Biochemist: The target is a DUF2255 family protein from Agrococcus: MTWQPDELAAVHGAKELEIITSRADGSLRKPVPIWHAAVDGELYVRSAYGPDSAWYRRTADAAFAHIKAGGVSADVTAEHLDEDDTVHDAIDAAMREKYGAWPESLATIVSPESRRVTLRLTPGI

The starting nanobody, numbered sequentially along its chain, is: EVQLVESGGGLVQPGGSLRLSCAASGRGFEDYDVGWFRQAPGKGRELVASIEADDDETYYPDSVEGRFTISRDNAKRMVYLQMNSLRAEDTAVYYCAALNEYDPYRPPYYWGQGTQVTVSS

Folding the sequences together gives this model.
């Protein structure tokens, strides 16, 4: 499935994206506010805490999460983006444009290390 | 701001046990996930245990699972790492770190100064 353009614009325009994973019994975990950016019709998120972040580990392992951003709620599949993917330069630029007011957190999210913990989020159905 | 001080390191024989302590000060400690990391000479820091603030859910990498146990006592503002069945490769400086996954606008980690663990015959 691909994002509808108006839907993705609303998601990108939100300051934060809430990512929500499920427990084994199906109950939802507390939403985690994270940074995100849309590039060329795709939605990307990165872990500021690296691969050891709980939301990242759970989302990457399940290849699935629920998200809320900009009035949009969606179930998404999560695909790991190869750290050598050329789109990372555009993701960095989008993050700098979006989050430039917070330079310490921005430096983490656009670091070379963050490329190894980048997920592409795609609508489920 | 959270400040962390580790203690409990020392010299132990292979197969032995140690319990590390991390004393926290500063407001909001109970809202932070806490992790224990270790750094051997010439290597980067690696996570060996974490405990979530929300529900005390724990995580361990394969290298220590079954041997290490993290726990926290918010009333005492303490986090502990029980290390059992220690091996020479567990020799490292051990750090506790506070992680706030619920505030993406702040730097992600506050670190302690570390405590040395040496596993040697």

Structural biologist: All structures and outcomes here are computational predictions, not measurements.

Biochemist: What do D54N, D55S and Y59R do in the nanobody's CDR2?

Structural biologist: They give a far poorer predicted binder, with no reliable pose. Originally Asp54 meets target Lys30, Asp55 forms salt bridges with target Arg23 and Arg29, and Tyr59 lies against target Arg57. Removing acids and adding arginine probably suits this positive patch badly.

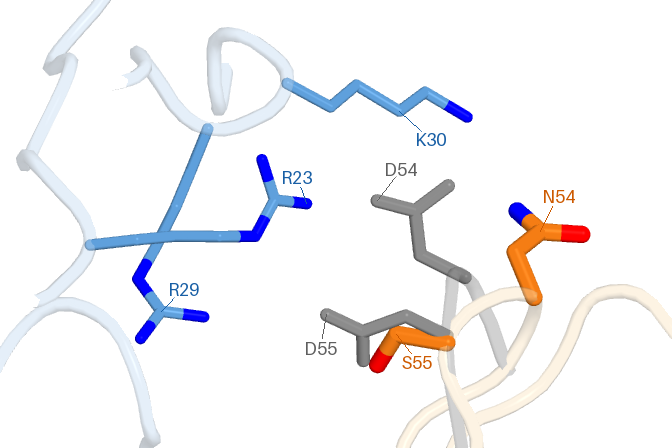
D54N and D55S overlaid on the earlier pose near target Arg23, Arg29 and Lys30, with old side chains gray, new ones orange and target residues blue. These views use one predicted model apiece and draw its polar contacts as dashes; the text goes by what most predictions agree on, which may be fewer bonds.

Biochemist: And N100L, R106K and Y109F in CDR3?

Structural biologist: That candidate ranks far worse, and its placement is uncertain. In the starting design, Asn100 and Tyr109 hydrogen-bond to target Tyr49, and Arg106 to target Ser105. Asn100 and Arg106 use their backbones, so these bonds don't readily explain the drop.

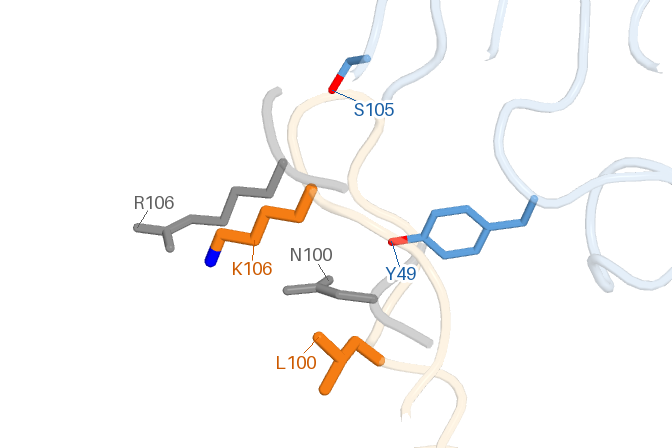
R106K and N100L with target Tyr49 and Ser105.

Biochemist: What about L99E, E101Q and Y105F, also in CDR3?

Structural biologist: The modelled interaction gets much weaker, leaving no dependable pose. Leu99 only grazes target Tyr49, but Glu101 hydrogen-bonds to target Ser53 and Ala54, and Tyr105 to target Glu16. Losing Glu101's charge or Tyr105's hydroxyl could matter.

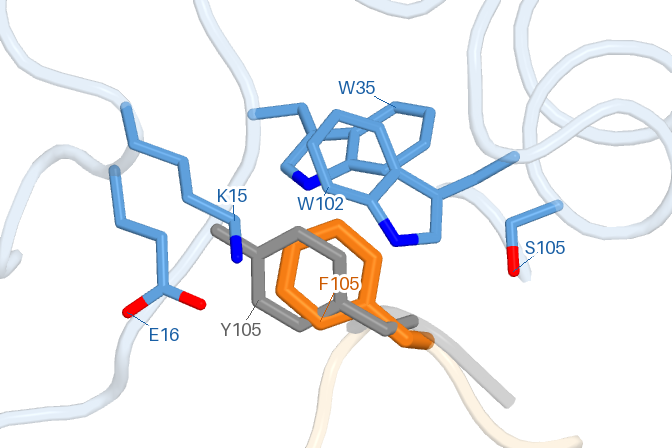
Y105F with target Lys15, Glu16, Trp35, Trp102 and Ser105.

Biochemist: Suppose CDR2 takes E57Q and Y59K.

Structural biologist: That is expected to hurt badly, and no convincing pose emerges. Glutamine cannot reproduce Glu57's salt bridges with target Arg29 and Arg58, while Lys59 might be repelled by target Arg57.

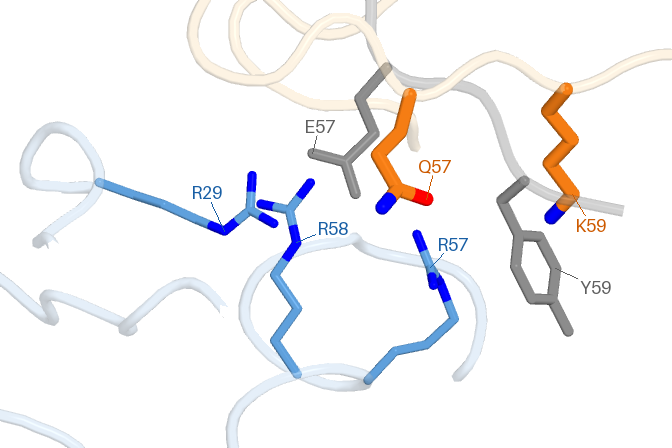
E57Q and Y59K with target Arg29, Arg57 and Arg58.

Biochemist: How do L99V, Y102R and Y109F fare in CDR3?

Structural biologist: This candidate ranks better and becomes the current lead. Val99 makes no steady contact, Arg102 keeps tyrosine's contact with target Lys30 but not Val32, and Phe109 still rests on target Tyr49 without the hydrogen bond. Binder Asp55 also loses target Arg29. These contacts don't explain the gain.

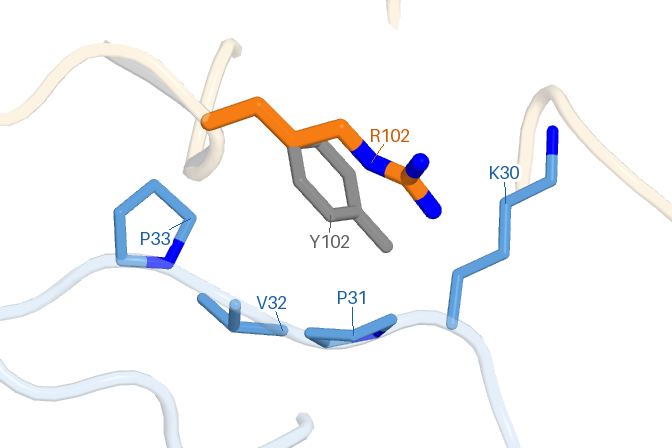
Y102R with target Lys30, Pro31, Val32 and Pro33.

Biochemist: What does P108R alone do in CDR3?

Structural biologist: It makes a better predicted binder and is carried forward. Proline sat against target Tyr49, whereas arginine forms a salt bridge with target Glu104. Binder Asp103 gains a backbone hydrogen bond to Tyr49, and binder Pro107 settles against target Ala48 and Tyr49. Both charge pairing and loop adjustment plausibly contribute.

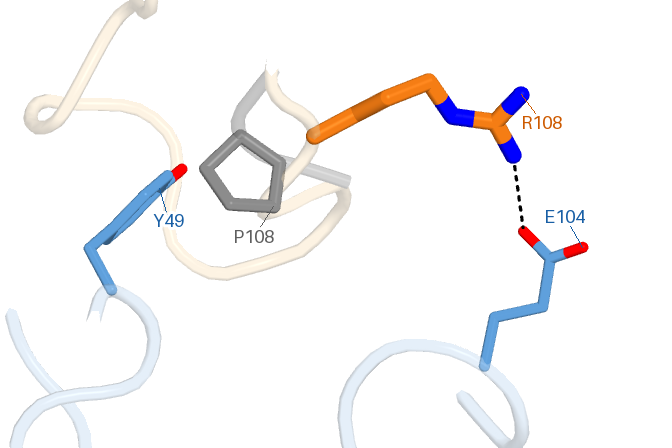
P108R with target Tyr49 and Glu104.

Biochemist: How about S50N in CDR2, with P104E and Y105Q in CDR3?

Structural biologist: The modelled interaction weakens sharply. Binder position 50 only brushes target Arg57 either way. Pro104 nestled against target Pro33 and Trp35, but glutamate there approaches target Glu16, a likely repulsion. Gln105 loses the tyrosine ring's packing against target Lys15, Glu16, Trp35 and Trp102.

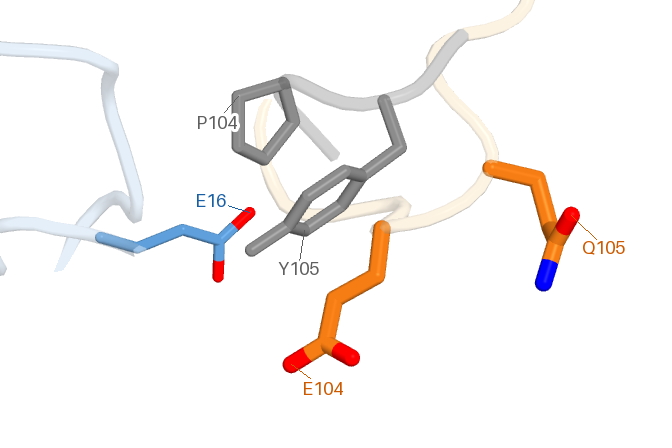
P104E and Y105Q near target Glu16, with the old binder overlaid on the new pose.

Biochemist: And D54E in CDR2, with E101Q and Y105F in CDR3?

Structural biologist: It ranks far below the current lead, with no trustworthy pose. Position 54, which adjoined target Lys30, stays acidic. The other mutations again alter the groups that hydrogen-bond to target Ser53, Ala54 and Glu16, making them suspects, though neither is isolated.

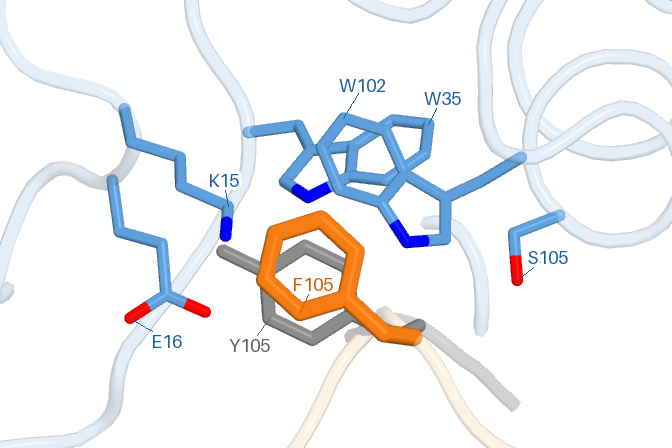
Y105F with target Lys15, Glu16, Trp35, Trp102 and Ser105.

Biochemist: What if E101Q comes with D54K and Y105S?

Structural biologist: The result is a much poorer predicted binder, again without a settled pose. Besides neutralizing Glu101, it introduces lysine where aspartate faced target Lys30, and serine is probably too small to replace Tyr105 against the target's tryptophans.

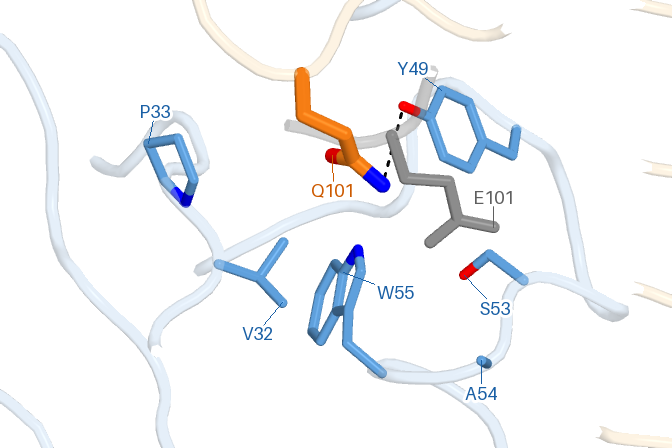
E101Q with target Val32, Pro33, Tyr49, Ser53, Ala54 and Trp55.

Biochemist: What happens with N100S, R106I and F109L in CDR3?

Structural biologist: They are expected to hurt considerably. Ser100 keeps the backbone bond to target Tyr49, and Ile106 gains one to target Ser105. However, Leu109 loses phenylalanine's contact with Tyr49, and binder Asp103 and Pro104 lose backbone bonds. The loop may sit less snugly.

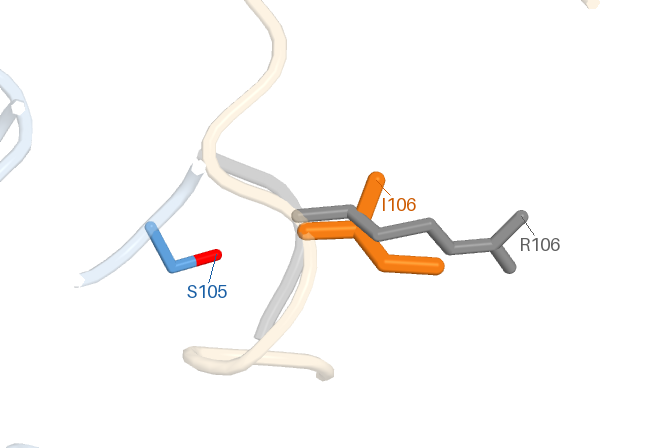
R106I with target Ser105.

Biochemist: Consider D54N and E57D in CDR2, plus P104G in CDR3.

Structural biologist: That ranks much worse. Asp57 retains the salt bridges to target Arg29 and Arg58, but Asn54 scarcely reaches target Lys30. Gly104 gives up proline's packing against target Pro33 and Trp35. Its flexibility may loosen CDR3, where Asn100 and Asp103 lose their bonds to target Tyr49.

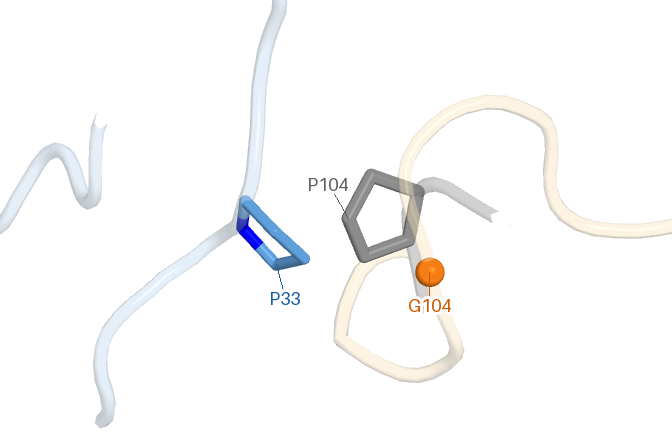
P104G near target Pro33, with the old binder overlaid on the new pose.

Biochemist: And E57Y in CDR2 with Y105W in CDR3?

Structural biologist: Together they give a far weaker modelled interaction. Trp105 preserves tyrosine's contacts and adds target Tyr99 and Ser105. Tyr57 leans on target Arg58 but forfeits glutamate's salt bridges. The lost charge seems the likelier cause, even though binder Glu52 picks up target Arg29.

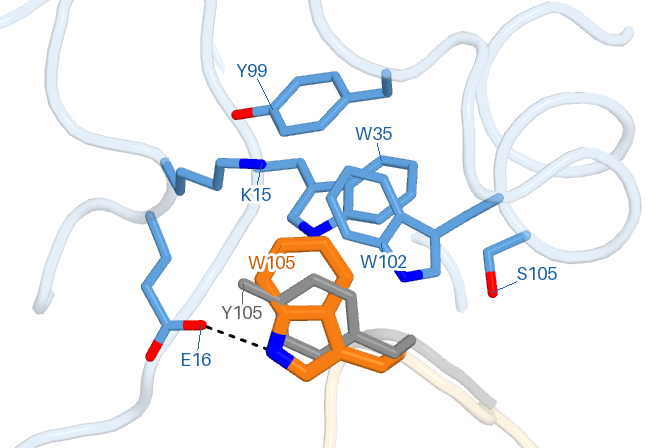
Y105W with target Lys15, Glu16, Trp35, Tyr99, Trp102 and Ser105.

Biochemist: What about D56N in CDR2 and F109W in CDR3?

Structural biologist: The pair is expected to help, and both join the current lead. Binder position 56 has no steady contact before or after. Where phenylalanine rested on target Tyr49, tryptophan hydrogen-bonds to its backbone and lies against target Asp52. Framework Phe37 also reaches Asp52, and binder Glu101 gains a bond to target Trp55's backbone. Tryptophan's size and ring NH may be responsible, but it isn't tested alone.

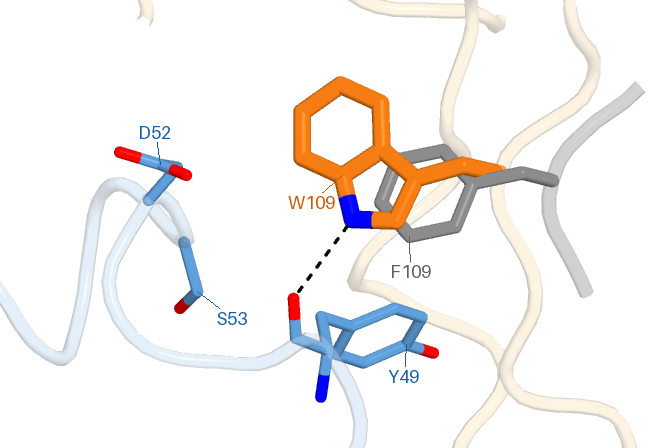
F109W with target Tyr49, Asp52 and Ser53.

Biochemist: How does E101W do by itself in CDR3?

Structural biologist: It is a poorer predicted binder. Tryptophan still contacts target Tyr49, Ser53 and Ala54, but loses glutamate's hydrogen bonds to Ser53 and the backbones of Ala54 and Trp55. Binder Trp109 also slips off target Asp52. Bulk apparently cannot replace a carboxylate accepting hydrogen bonds at the start of this helix.

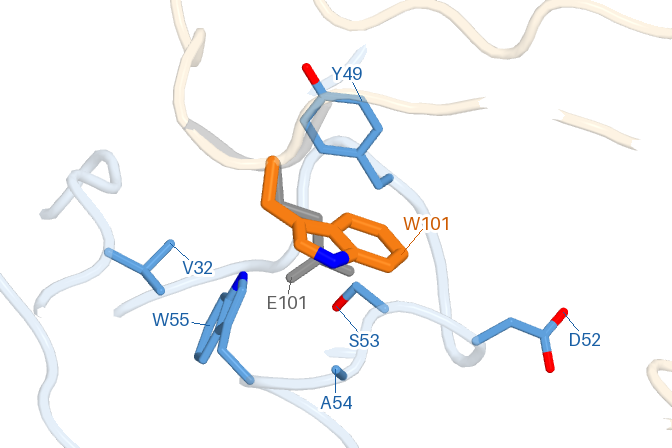
E101W with target Val32, Tyr49, Asp52, Ser53, Ala54 and Trp55.

Biochemist: And N100T with P107Y in CDR3?

Structural biologist: This candidate ranks far worse. Thr100 keeps the backbone bond to target Tyr49. Tyr107 gains one to target Ser105 but loses proline's contact with target Thr108. Binder Glu101 loses packing and its bond to target Trp55, suggesting that the loop shifts.

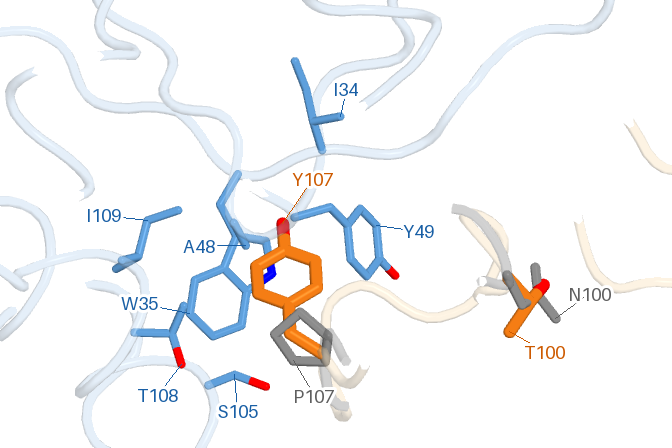
P107Y and N100T with target Ile34, Trp35, Ala48, Tyr49, Ser105, Thr108 and Ile109.

Biochemist: Which design comes out best overall?

Structural biologist: The one carrying D56N, L99V, Y102R, P108R and Y109W, a far better predicted binder than the start, with a confidently modelled interface: EVQLVESGGGLVQPGGSLRLSCAASGRGFEDYDVGWFRQAPGKGRELVASIEADDNETYYPDSVEGRFTISRDNAKRMVYLQMNSLRAEDTAVYYCAAVNERDPYRPRWYWGQGTQVTVSS

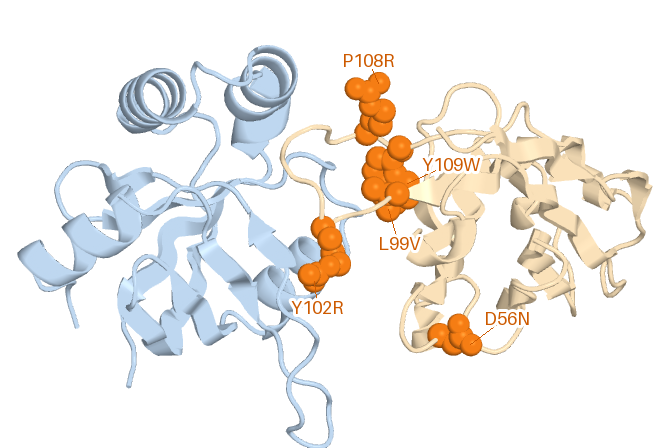
The final complex, with the target pale blue, the binder pale orange and side chains that differ from the start as orange spheres.

Biochemist: So what does this target want from a binder?

Structural biologist: The predictions favor an acidic CDR2, with Glu52, Asp54, Asp55 and Glu57 facing target Arg23, Arg29, Lys30 and Arg58, and Tyr59 against target Arg57. In CDR3, they favor Glu101 accepting hydrogen bonds, compact prolines at 104 and 107, and Tyr105 against the target's tryptophans and Glu16. Arg108 pairs with target Glu104, and an aromatic at 109, tryptophan in the best design, engages target Tyr49.

They argue against stripping CDR2's contacting acids, putting bases beside the positive patch or an acid near target Glu16, and replacing binder Asn100, Glu101, Pro104, Tyr105 or Pro107. Only the preferences at 101 and 108 rest on single mutations; the others are inferred from contacts and combined changes.